Our target was an HpcH/HpaI aldolase/citrate lyase domain-containing protein from Actinomycetes, with this sequence: METARSFLFVPGNRPDRFAKAESAGPDLVILDLEDAVAPAEKERALHEVVPWAAAHGRCMVRVNGLSTPWGRSELEALRGAGVPIMLPKSDRVADLLEAAELSGGAPLLALVETPRGVQAASALADSGMVARLALGNVDLAASLGVDPASRAALAAARSALVAASAAASLPGPVDGVTTALDDPDRLVDDLDHAKEMGLTGRLCIHPRQVGPTNTAMSPSPAELAWAQGVLDAEGGGGVVVLDGAMLDAPVFDRARRLVARSRASRIDNI

The binder was a nanobody, and it started out like this: QVQLQESGGGLVQPGGSLRLSCAASGTTDGFFKMGWYRQAPGKERELVASINIWDATEYAESVEGRFTISRDNVKNTLYLQMNSLKPEDTAMYYCRDEVRNSWGQGTQVTVSS

Let's begin with the site, which was made mostly of target loops. The binder's CDR1 lay along T179 and A180, with D29 forming a salt bridge to the target's R186 and F32 resting on V138 and T179. CDR2 met the loop around the target's D35 and reached across to L181, while CDR3 faced V138, D147 and P148. Residues are numbered sequentially along each chain, not by an antibody scheme.

Every structure and effect you'll hear about came from computational prediction, and none was measured. Each mutant was built on, and compared with, the best design up to that point, which I'll call the parent sequence.

The first mutant was F32G/I53L, and its predicted affinity was severely compromised. No reliable binding pose emerged. In the parent, F32 in CDR1 had covered the target's V138 and T179, and I53 in CDR2 had leaned on L181. Glycine removed the ring altogether, and leucine moved the side chain's branch point, so either could have spoiled a hydrophobic fit.

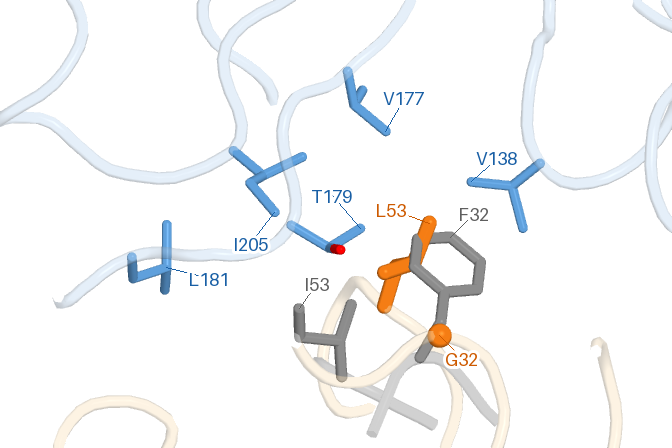
F32G and I53L near target V138, T179 and L181, with old side chains in gray, new ones in orange and target residues in blue. Throughout, dashed lines are the polar contacts of just the one model drawn; the text follows the consensus of the predictions, so the two can differ.

For D29N/V99T/R100H, the model returned impaired binding. The binder's N29 made hydrogen bonds to the target's T179, A180 and R186, but the salt bridge with R186 was gone. In CDR3, T99 kept P148 and lost V138, while H100 only grazed D147, arginine's former ionic partner. Giving up both charge pairs was a plausible cause, though the changes weren't separated.

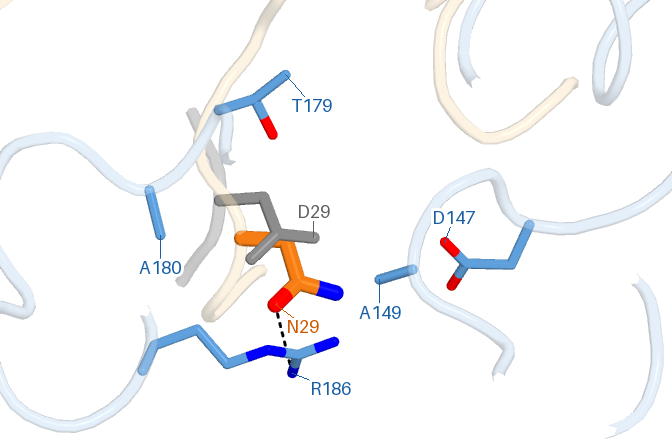
D29N beside target D147, T179, A180 and R186.

The prediction for W54M/V99I/R100I suggested far poorer binding, and the model couldn't place the binder with any certainty. W54 in CDR2 had spread over the target's F9, P11, D35, A36 and I205, a surface a slender methionine would struggle to cover. I99 added bulk where valine had met V138 and P148, and I100 had no charge to offer D147. Any of these could have contributed.

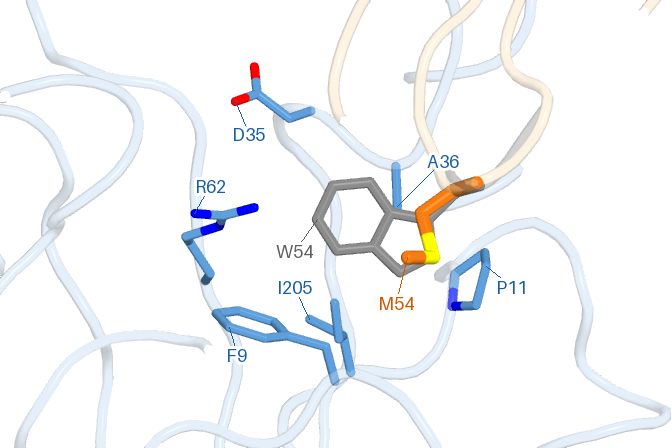
W54M, overlaid on the parent's pose, among target F9, P11, D35, A36 and I205.

Then came I53W on its own, whose modelled binding was far weaker than that of the parent sequence. There was no trustworthy pose to inspect, but here we could assign the loss to a single change. The space where isoleucine had met the target's L181 apparently didn't suit a large, rigid indole.

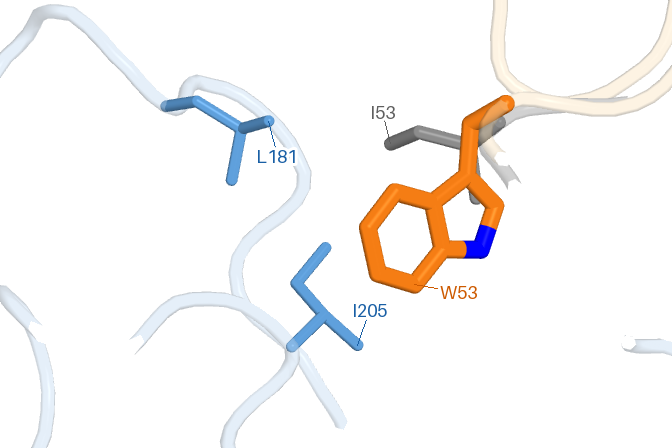
I53W next to target L181 and I205.

The D29H/F32M/A56Y mutant was predicted to bind much less tightly, and it also lacked a settled pose. Histidine removed the negative charge facing the target's R186, and methionine replaced the ring over V138 and T179. In CDR2, tyrosine put a large group where A56 had just brushed the target's D35 to A38. I couldn't single out one cause.

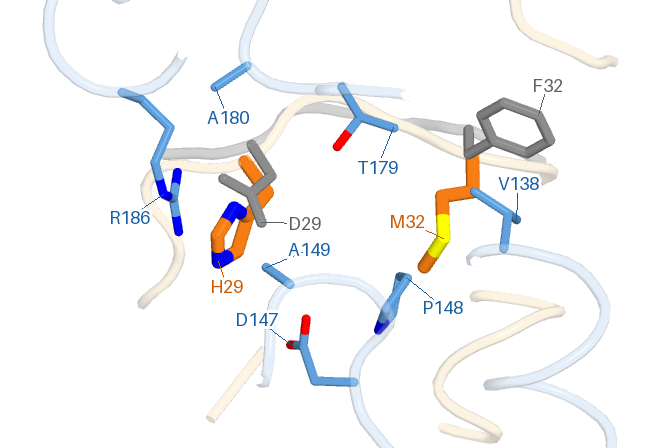
D29H and F32M, overlaid on the parent's pose, near target V138, T179 and R186.

Relative to the parent sequence, T28K/F31L made the computed interaction far weaker, leaving no dependable pose. Both changes were in CDR1, where T28 had only skimmed the target's A180, D183 and R186, and F31 had made no lasting contact. The contacts didn't explain so large a loss.

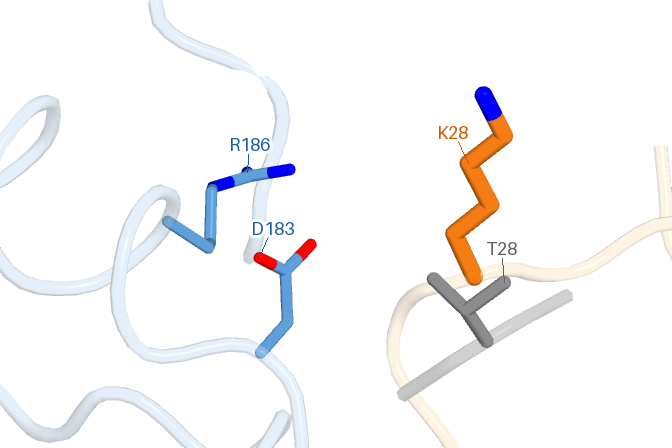
T28K beside target D183 and R186.

With I53F/R100D, predicted affinity fell sharply, and the binder's placement was uncertain. Position 53 again received an aromatic ring where isoleucine had met the target's L181. Aspartate at 100 would have faced the target's D147 with a like charge, so repulsion may have replaced the salt bridge.

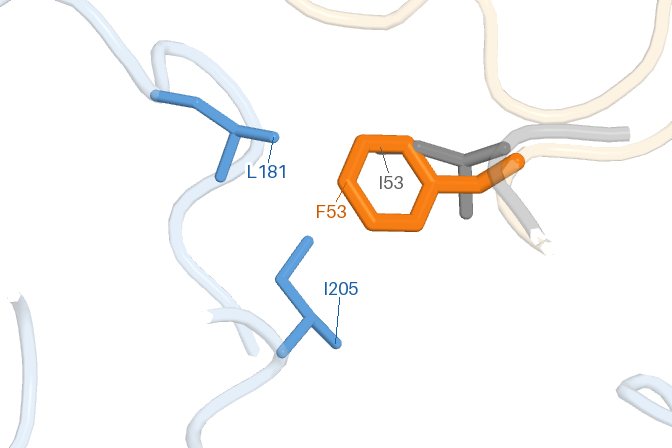
I53F, overlaid on the parent's pose, near target L181 and I205.

For F31L/F32W/M34L, the model gave improved binding. The binder's W32 kept phenylalanine's contacts with the target's V138 and T179 and extended to V177 and I205. The backbone of the binder's G30 also gained a hydrogen bond to T179. Positions 31 and 34 had no consistent target contact before or after. The broader ring was the obvious explanation, though the leucines could have helped shape the loop. This became the parent sequence, with all three changes carried forward.

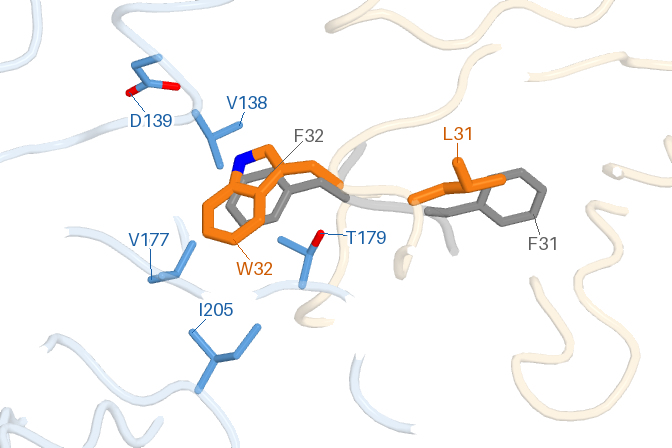
F32W and F31L, with target V138, V177, T179 and I205.

The calculation on T28G/W32L/R100V pointed to much poorer binding, with no credible pose. Leucine was smaller than the tryptophan that had spanned the target's V138, V177, T179 and I205, and valine couldn't pair with D147. Glycine at 28, which had been only marginally in contact, may also have loosened CDR1.

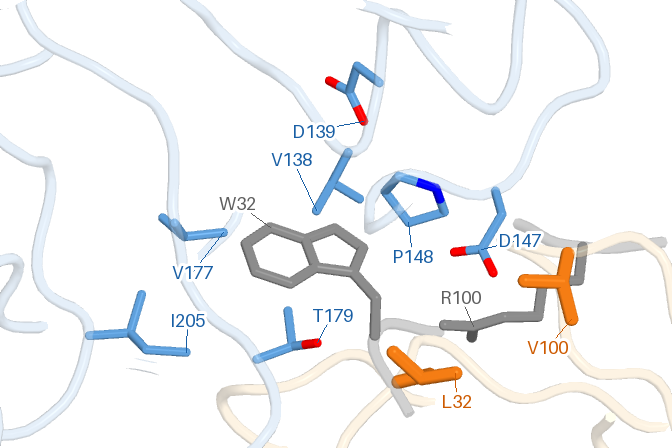
W32L and R100V near target V138, D147, V177, T179 and I205.

Next was W32M alone, and its modelled binding was far weaker than the parent's. This time there was a pose to read. Methionine still touched the target's V138 and T179, but it lost V177 and I205, and the hydrogen bond from the binder's G30 to T179 disappeared. Being hydrophobic was evidently not enough here. I inferred that a broad, rigid ring both covered the patch and steadied the neighboring backbone.

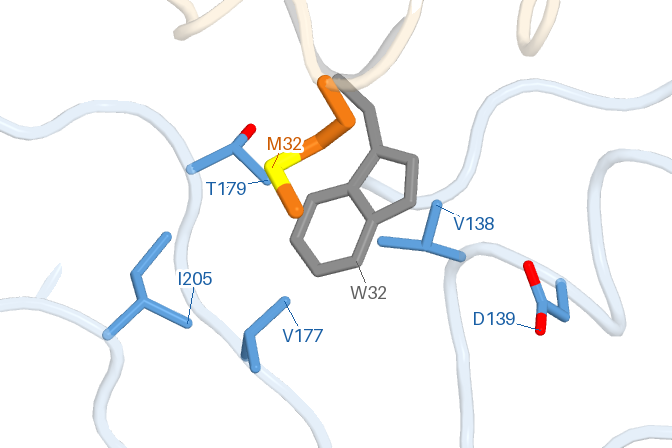
W32M against target V138, V177, T179 and I205.

The D29S mutant was expected to bind less tightly than the parent sequence. Serine made a backbone hydrogen bond with the target's A180, but lost the salt bridge to R186, and the binder's G30 lost its backbone pairing with T179. Aspartate had sat close to the target's similarly charged D147, yet removing that conflict brought no net benefit. The attraction to R186 seemed to matter more.

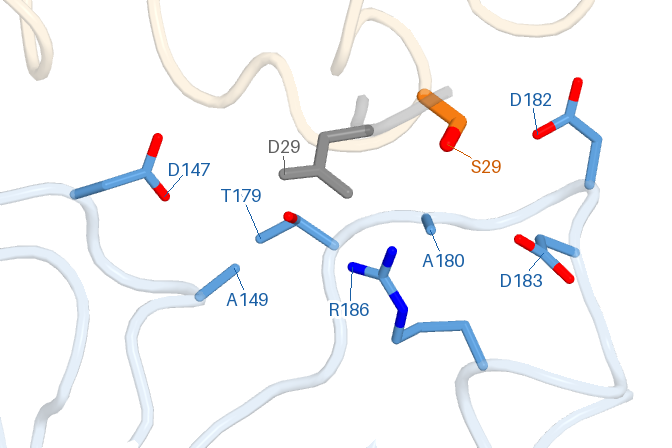
D29S near target D147, T179, A180 and R186.

Compared with the parent, T28K/A56V strengthened the predicted interaction. The binder's A56 had by now been resting on the target's A38, and valine extended that contact to A36 and V37, a good match for small nonpolar neighbors. K28 only skimmed A180 and D183, while the binder's R100 settled more closely against D147. Valine had the clearer structural case, but wasn't tested alone. Both changes entered the parent sequence. Notice that T28K and F31L, which had fared so badly together, were now both present, so their effect apparently depended on the surrounding sequence.

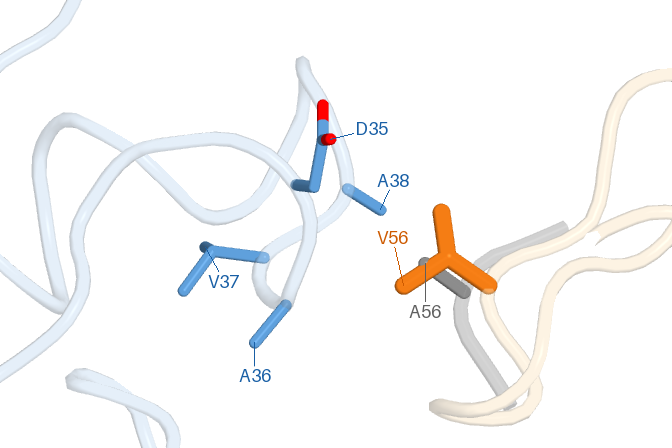
A56V along target D35, A36, V37 and A38.

With N52T/V56L, computed affinity was badly compromised, and no convincing pose was found. N52 in CDR2 had hydrogen-bonded to the backbone of the target's D35, which a shorter threonine might not reach. Leucine may have been too long for the spot valine had filled against A36, V37 and A38. Either could have unseated the loop.

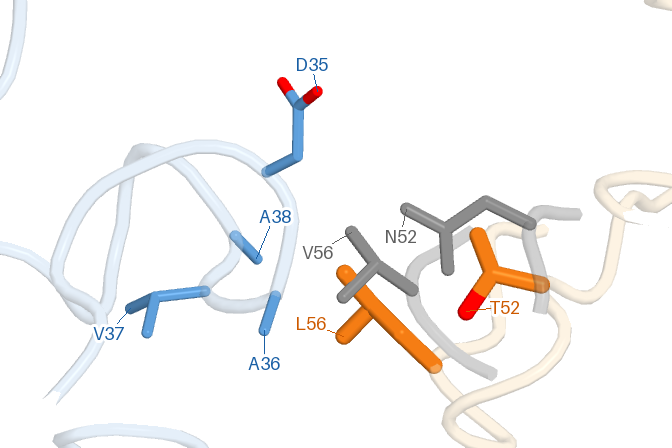
N52T and V56L beside target D35, A36, V37 and A38.

For G30V, the model reported improved binding. Valine kept the backbone-to-backbone hydrogen bond with the target's T179 and, though glycine's other bond to that residue went, added a hydrophobic contact with L181. Nearby, the binder's K28 now lay against the target's D183 and formed a salt bridge, and D29 gained a hydrogen bond to T179. Replacing a flexible glycine probably helped hold CDR1 in place. G30V was carried into the parent sequence.

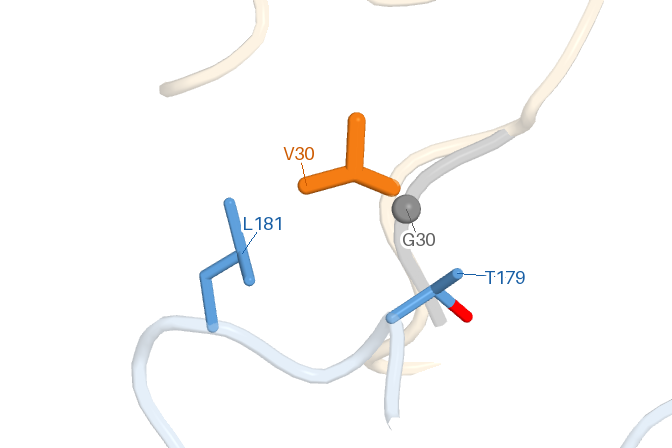
G30V with target T179 and L181.

The prediction for D29K suggested far poorer binding, without a reliable pose. Aspartate had been hydrogen-bonding to the target's T179 and the backbone of A180, as well as pairing with R186. Lysine might have suited nearby D147, but it would have brought a positive charge up to R186 and disrupted that network, which probably accounted for the loss.

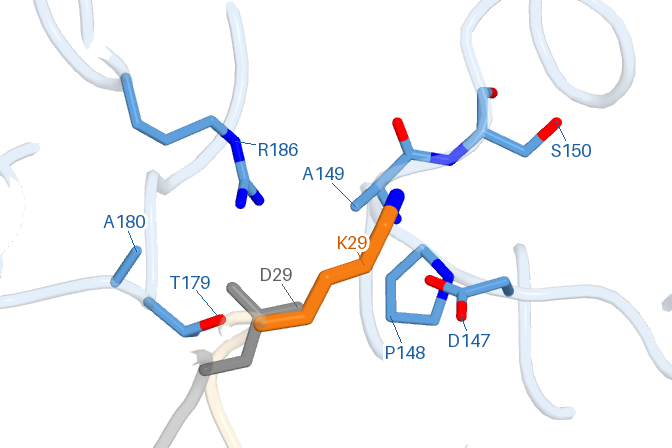
D29K, overlaid on the parent's pose, near target D147, T179, A180 and R186.

For V30T/R100M, modelled binding was weaker than that of the parent sequence. Threonine, similar in shape to valine but more polar, kept the backbone bond to the target's T179 and lost L181. Methionine lay on V146 and D147, giving up the salt bridge and the contact with P148. The binder's K28 and W32 also lost packing against D183 and I205, respectively. Both changes removed something, so I couldn't divide the cost between them.

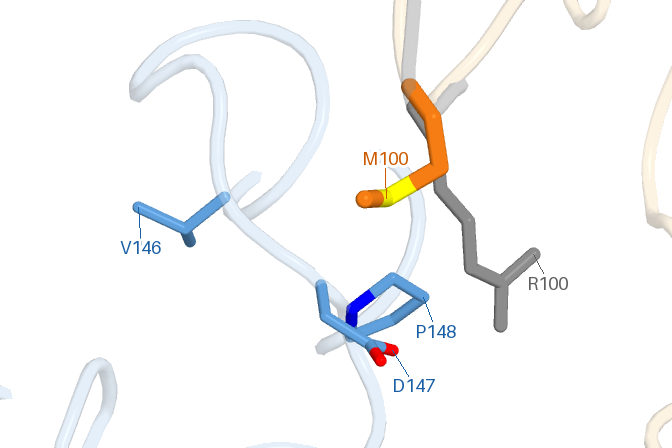
R100M near target V146, D147 and P148.

That left the parent carrying T28K/G30V/F31L/F32W/M34L/A56V as the best design overall. It had a confidently modelled interface and was predicted to bind far better than the starting nanobody.

Here is its sequence: QVQLQESGGGLVQPGGSLRLSCAASGTKDVLWKLGWYRQAPGKERELVASINIWDVTEYAESVEGRFTISRDNVKNTLYLQMNSLKPEDTAMYYCRDEVRNSWGQGTQVTVSS

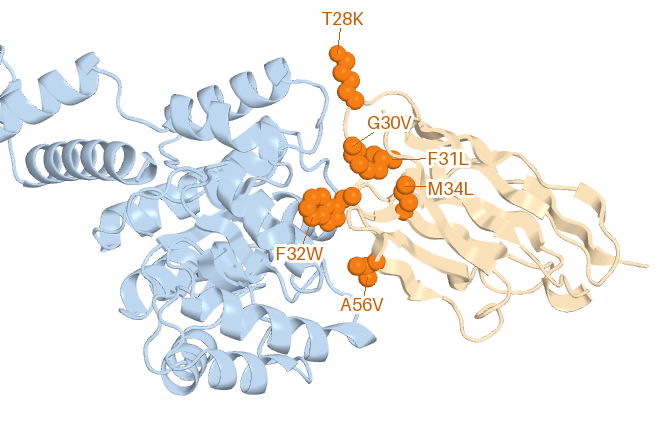
The whole final complex, with the target in pale blue, the binder in pale orange and side chains that differ from the start as orange spheres.

So what did this target want from a binder? The clearest predicted preferences were in CDR1. They favored a large aromatic at 32, with tryptophan covering the target's V138, V177, T179 and I205, and aspartate at 29 facing R186. They also favored valine at 30, pairing its backbone with T179 and its side chain with L181. In that setting, lysine at 28 could reach the target's D183.

In CDR2, the predictions favored keeping isoleucine at 53, along with asparagine at 52 to bond to the target's D35 backbone, tryptophan at 54 over P11, D35 and A36, and a compact valine at 56 against A36 to A38. In CDR3, they favored valine at 99 on the target's V138, A142 and P148, and arginine at 100 paired with D147. Apart from position 53, those preferences rested on contacts and combined changes, so hold them more loosely.

The predictions argued against a non-aromatic side chain at 32, a neutral or positive one at 29, and a bulky ring at 53. More tentatively, they also disfavored going larger than valine at 56 or giving up the positive charge at 100.